The target was the chemotaxis protein CheX from Pontibacillus yanchengensis. Its site was a mostly helical surface with an adjoining loop, where methionines and phenylalanines lay beside several glutamates.

Target sequence: MASNQSVKEILNGTIESVKAVIPFEIEIEKPSFQDKPLLHTDLGVLIGVKGDIQGRLVIEGSKESVGLIGERMFGMPLEGEMLESFTGELANMIVGQLATIVSQRDVDIDITPPTLMDSINLFSQNEKALCVPVSLENQQSLQMTLLLED

Starting design, a 91-residue minibinder: SEEEKREIKKRAKLFLRIMIRMVKRKMDPRNRDNGKPPSRKEIKKVVKDIFKSFDDLYVYMRDKLEQAGDDDEDDDEFRIFFRLFEEAKSQ

Co-folded model of the target and the binder:
């Protein structure tokens, strides 16, 4: 059973991690709860969350949005298999930063290594979803979704 | 400048991790038709095909990492990968 403090800590930690990893200014939109989140992903990352929170963290975006991030970090356009591979490394950076942030907080939360999503049924009848849109440059976006188990 | 060297090193590490991840995906038995780990010859072909367009960048990045005197845990994985790449080029 998740506490409000633990949910706040993982959410804020994820926001801090994404801000630290992405090499340009981003805007964090208002979080909203959804009963059946619509997950549209060209490229996505699944992260397990254990401890004071039982759930999953999903970070997803279009190829265009992830490509923007990759081009800024890498210094050249990324396509096809390289873009997919970059998505995995972006996930590793975000999870690594998140793990560091969480370890510095007084919470009992453990996170798993990231898994790239190709086509996964993420919906559960009993999960609540806390969705946080993230605005990037050029009208691109990411969405962060925290799927909480009972 | 020191800041420029640090940024070049960051980009070099990112490039190498991207390439290593691509190789690891092709080496995974679950992603192969025969379900078996690749032979060393197959690994060399995969590495060569992936790096075909990035040879100059690879040499530049390898040299920058060696000059920096890497001492983090990624260093061992990079050295294994550098050896595979050099073997693939020398065939």
């Amino acid at each position: 059973m998740a506490s409000n403090q633990s949910v706040k800590e993982i959410l804020n930690g994820t926001i801090e991690s994404v801000k630290a990893v992405i090499p340009f200014e981003i805007e964090i939109e208002k979080p909203s709860f959804q009963d059946k989140p619509l997950l549209h992903t060209d490229l996505g990352v699944l992260i397990g969350v254990k401890g004071d929170i039982q759930g999953r963290l999903v970070i997803e975006g279009s190829k265009e949005s992830v490509g923007l991030i990759g081009e800024r970090m890498f210094g050249m356009p990324l396509e096809g298999e390289m873009l997919e591979s970059f998505t995995g490394e972006l996930a590793n950076m975000i999870v690594g930063q998140l793990a560091t942030i969480v370890s510095q907080r007084d919470v009992d939360i453990d996170i798993t290594p990231p898994t790239l999503m190709d086509s996964i049924n993420l919906f559960s009848q009993n999960e609540k979803a806390l969705c946080v849109p993230v605005s990037l440059e050029n009208q691109q976006s990411l969405q962060m979704t925290l799927l909480l188990e009972d | 400048s020191e800041e420029e060297k640090r940024e070049i090193k960051k980009r070099a590490k990112l490039f190498l991790r991207i390439m290593i991840r691509m190789v690891k995906r092709k080496m995974d038995p679950r992603n192969r038709d025969n379900g078996k780990p690749p032979s060393r010859k197959e690994i060399k072909k995969v590495v060569k095909d992936i790096f075909k367009s990035f040879d100059d960048l690879y040499v530049y990045m390898r040299d920058k990492l060696e000059q920096a005197g890497d001492d983090d845990e990624d260093d061992d994985e990079f050295r294994i990968f550098f050896r595979l790449f050099e073997e693939a080029k020398s065939q």

Every structure and effect on binding described here was computed with a structure prediction model, and none was measured. Each step altered the working design, the best one up to that point, and substitutions were kept only if predicted binding improved.

Step 1 made I18T in binder helix 1, where I18 lay against target F74, S85, F86 and E89 and formed a backbone hydrogen bond to S85. Predicted binding was reduced. The model could not place the variant reliably, probably because the smaller, polar threonine suited the two phenylalanines poorly.

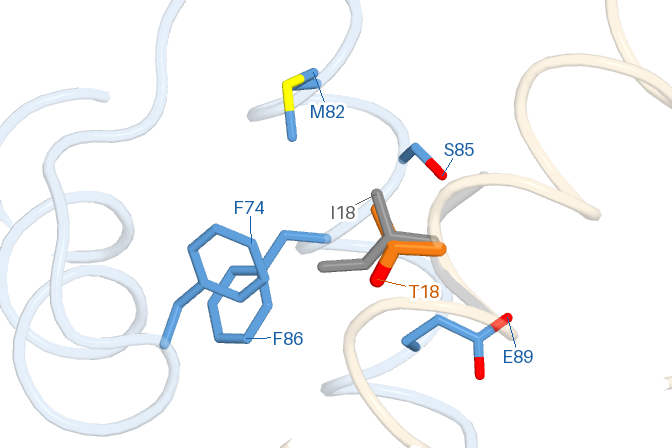
I18T overlaid on the earlier pose, with the old side chain gray, the new one orange and target F74, M82, S85, F86 and E89 blue. Throughout, dashed lines are the polar contacts of just the one model drawn; only those that persist from model to model count as bonds in the text.

Step 2, R11F+I18F, changed the same isoleucine along with R11, a helix 1 residue that grazed target R72 through G75. The pair was predicted to impair binding, and no dependable complex emerged. A ring may have been too bulky at position 18, although neither substitution was tested alone.

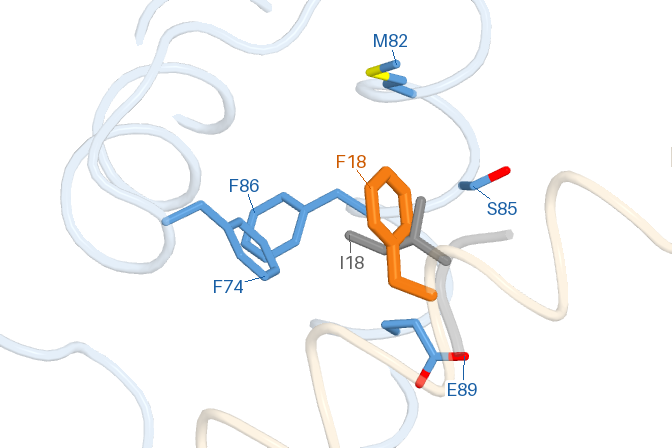
I18F with target F74, M82, S85, F86 and E89.

In step 3, K10Y+F54Y replaced a helix 1 lysine with no stable target contact and a helix 2 phenylalanine resting on target M82. This variant was predicted to bind better and became the working design. Y10 lightly touched target M73 and M93, while Y54 stayed on M82. Aromatic rings pair well with methionine, so either tyrosine could have contributed.

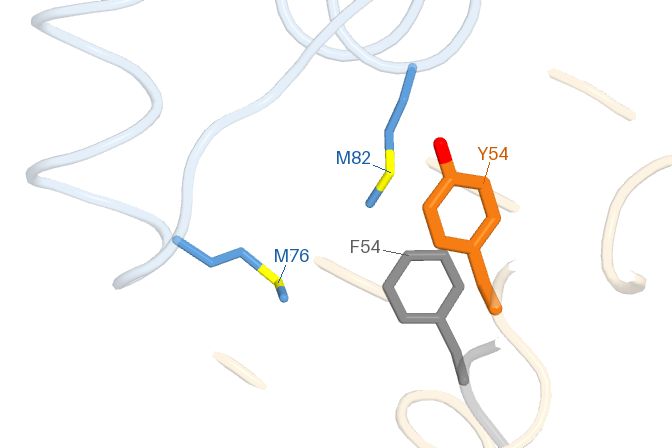
F54Y with target M76 and M82.

Step 4 exchanged the new tyrosine on target M82 through Y54V. By the model, the variant was less likely to bind, and its position on CheX was uncertain. Valine presumably lacked the reach and broad face that phenylalanine and tyrosine offered the methionine.

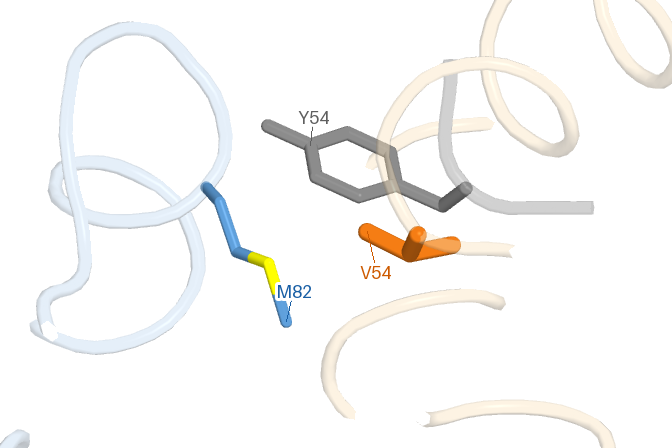
Y54V with target M82.

Step 5, Y54W+L57F, enlarged the helix 2 residues that met target M82 and M76, respectively. The combination was expected to hurt binding. No clear binding mode remained, perhaps because one or both larger rings crowded the target loop around M76.

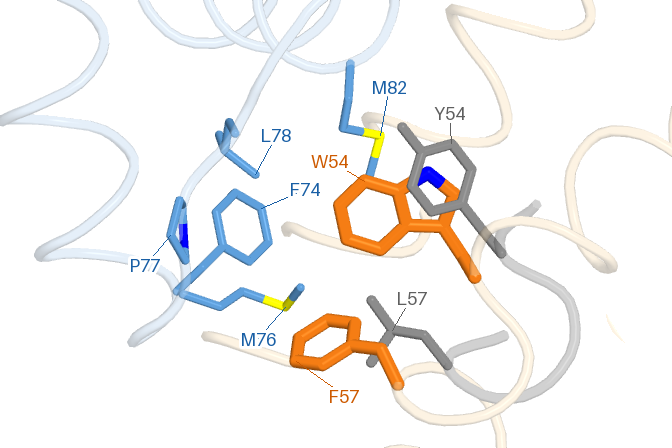
Y54W+L57F with target F74, M76, P77, L78 and M82.

In step 6, R17Y+R25M removed two helix 1 arginines, the first lying against target E89 and the second forming a salt bridge with target E84. Predicted binding was greatly reduced, and the complex was poorly defined. Losing two positive charges beside these glutamates was a plausible cause, though the share of each was unknown.

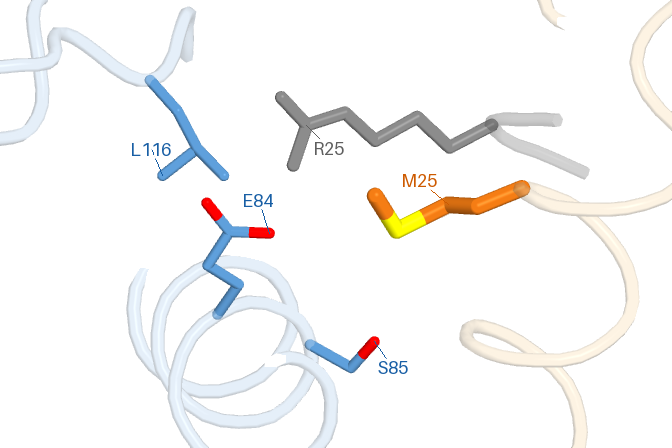
R25M with target E84, S85 and L116.

Step 7 introduced L14K in helix 1, where the leucine contacted target M73 and F74. The variant was predicted to bind worse and could not be positioned with confidence. The likely cost was burying a charge against nonpolar side chains.

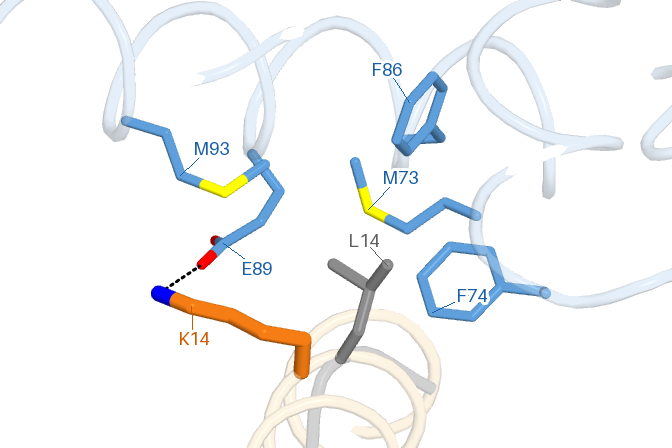
L14K with target M73, F74, F86, E89 and M93.

Step 8 made R25Q, replacing the arginine paired with target E84. Predicted binding was essentially unchanged, and R25 stayed. Glutamine made no lasting target contact, so the salt bridge appeared dispensable. This suggested that the loss in step 6 arose from R17Y or from methionine itself, more than from the missing bridge.

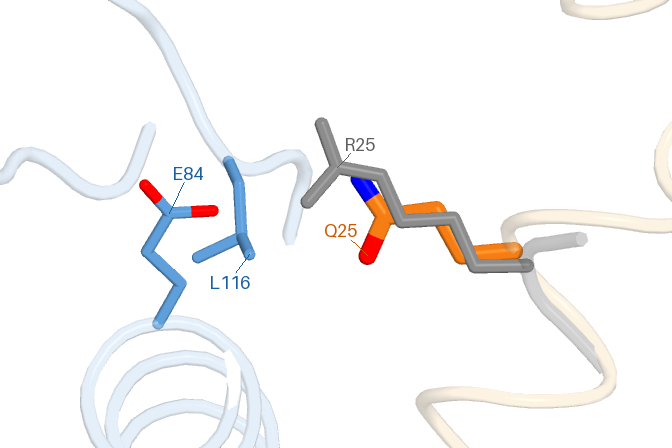
R25Q with target E84 and L116.

In step 9, K26T replaced the helix 1 lysine that formed a salt bridge with target E81. The substitution was predicted to impair binding and left the binder without a reliable placement. Short, neutral threonine could not supply that ion pair, which may have mattered more than the one made by binder R25.

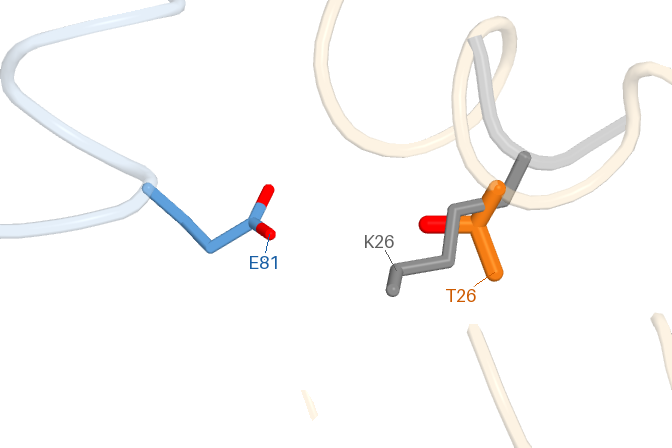
K26T with target E81.

Step 10 made F81I in binder helix 3, at a residue with no persistent contact with CheX. The model judged binding less likely and gave no trustworthy arrangement of the complex. The contacts did not explain this, but the ring may have supported the binder's own fold.

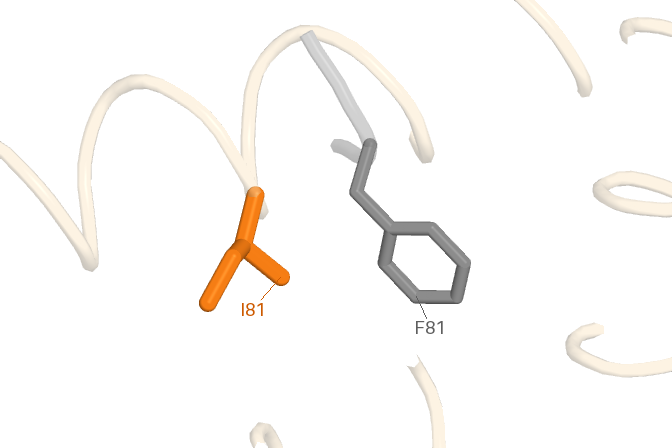
F81I in the binder, with no target residue near enough to draw.

Step 11, R11I, altered an arginine that by then leaned on target F74. Predicted binding stayed about level, and the substitution was not kept. I11 contacted target M73 and F74, while binder L14 shifted from target M73 to M93. Isoleucine apparently offered much the same nonpolar contact as the arginine's hydrocarbon stem.

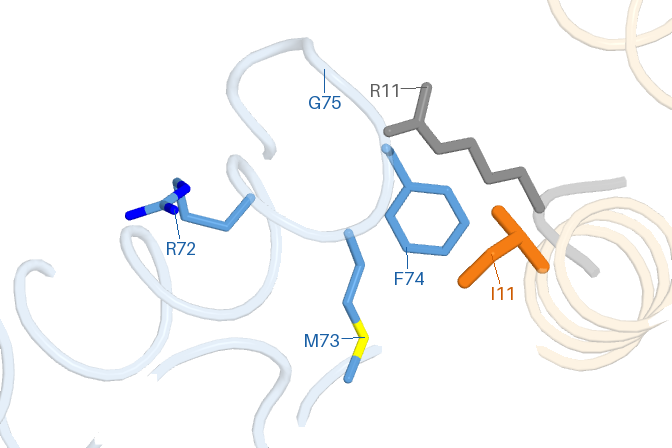
R11I with target R72, M73, F74 and G75.

In step 12, R17H+Y54I changed the arginine against target E89 and the tyrosine on target M82. The variant was predicted to bind far worse, with no well-defined interface. Isoleucine may have shared valine's shortcomings at position 54, and the shorter, mostly neutral histidine may have suited E89 poorly. The two effects were not separated.

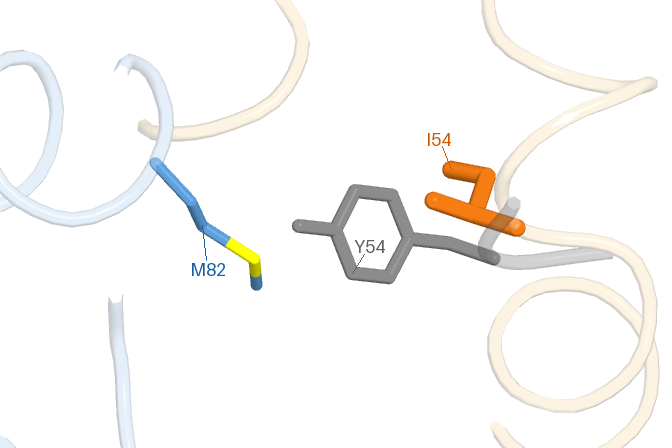
Y54I overlaid on the earlier pose, with target M82.

Step 13 introduced A88V in binder helix 3, where the alanine had no regular contact with the target. Predicted binding was greatly improved, and the variant became the working design. V88 did not engage CheX either, but contacts shifted elsewhere. Binder L14, I50 and Y54 gained target M93, M82 and M76, respectively, while binder L14, F15 and M22 lost target M73, M82 and S85. The larger side chain may have adjusted how the binder's helices sat together, acting on the interface indirectly.

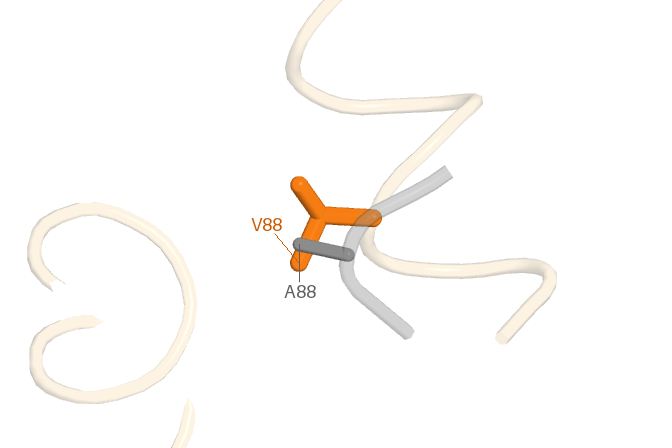
A88V, with the earlier binder overlaid on the new pose and no target residue near enough to draw.

Step 14, K26R, kept a positive charge at the position paired with target E81. It was expected to hurt binding severely. R26 still formed the salt bridge, binder F15 and L57 gained target M82, and binder R21 gained a hydrogen bond to the backbone of target G88. However, binder Y10 lost target M93, L14 lost target E89, and I18 lost its backbone hydrogen bond to target S85. Taken with K26T, this suggested that the position needed lysine's shape as well as its charge.

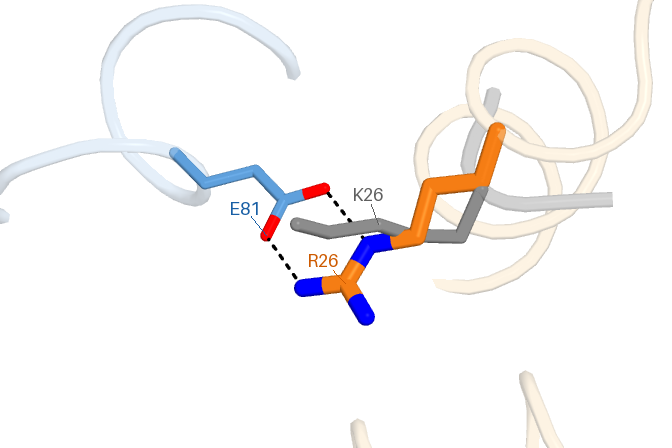
K26R with target E81.

Step 15 made Y60L in helix 2, at a tyrosine that did not consistently touch the target. Predicted binding was reduced. L60 likewise stayed off the interface, and binder I50 lost contact with target M82, possibly through a small shift of the helix.

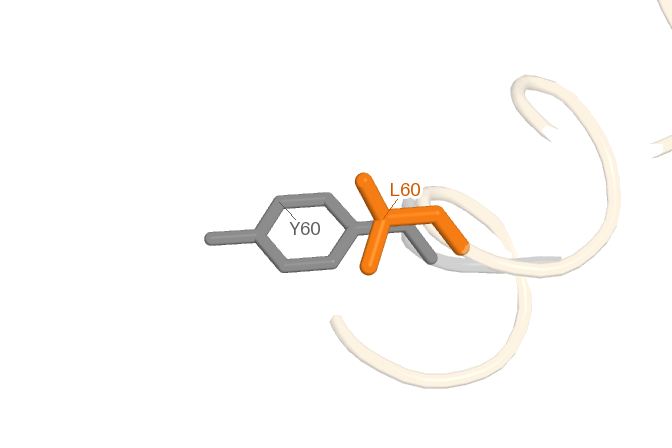
Y60L, with no target residue near enough to draw.

In step 16, L14A shortened the leucine that then lay against target F74, E89 and M93. The variant was predicted to bind better and was kept. A14 still contacted F74 and M93, and binder R11 gained a hydrogen bond to the backbone of target M73. Binder R21 lost its salt bridge with target E89, and binder I50 left target M82. Unlike lysine, alanine kept the position nonpolar, and its small size may have let helix 1 settle more comfortably.

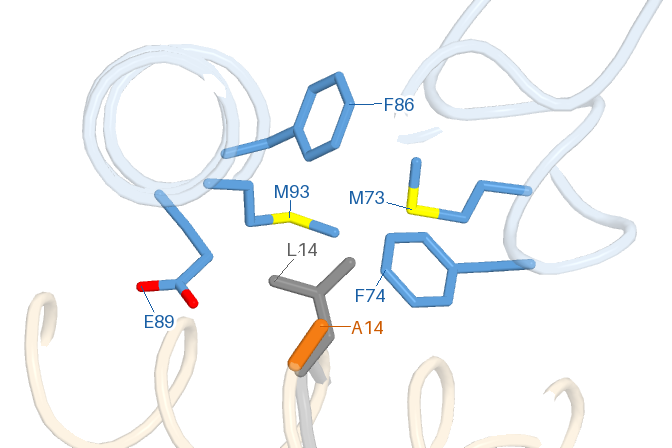
L14A with target M73, F74, F86, E89 and M93.

The best design overall carried K10Y+L14A+F54Y+A88V. It was predicted to bind far better than the starting design, and its interface was modelled with confidence.

Final sequence: SEEEKREIKYRAKAFLRIMIRMVKRKMDPRNRDNGKPPSRKEIKKVVKDIFKSYDDLYVYMRDKLEQAGDDDEDDDEFRIFFRLFEEVKSQ

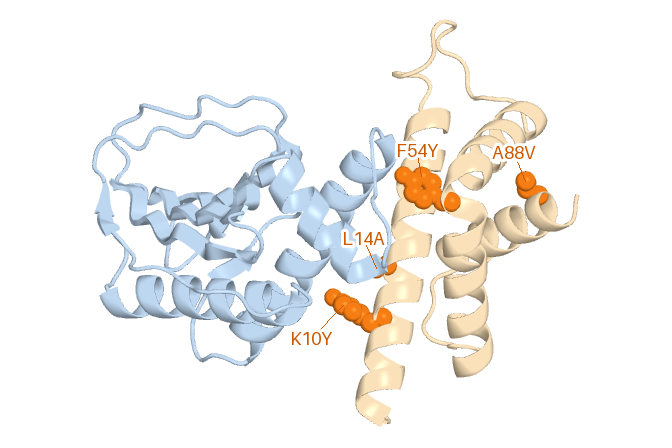
The final complex, with the target pale blue, the binder pale orange and side chains that differ from the start as orange spheres.

Overall, the predictions favored a binder that covered the methionines and phenylalanines of CheX with closely sized, largely nonpolar side chains and met its glutamates with basic ones. On binder helix 1, they favored isoleucine at position 18, against target F74, M82, S85, F86 and E89, and a small nonpolar residue at 14, against target F74 and M93. Lysine was preferred at 26 for target E81. Arginine at 17, against target E89, seemed worth keeping, although it was replaced only in paired substitutions. Position 11 tolerated isoleucine, and 25 tolerated glutamine. Binder Y10, F15, R21 and M22 also lined the interface but were never varied individually.

On helix 2, the predictions favored a single aromatic ring at 54, where tyrosine ultimately contacted target M76, L78 and M82 and hydrogen-bonded to the backbone of target E79. Nearby, binder L57 and M61 covered target F74. Away from the interface, the model preferred valine at binder position 88 and the original aromatics at 60 and 81. It disfavored threonine at 18, lysine at 14, threonine or arginine at 26 and valine at 54, as well as the paired substitutions that added bulk at 11 and 18 or at 54 and 57.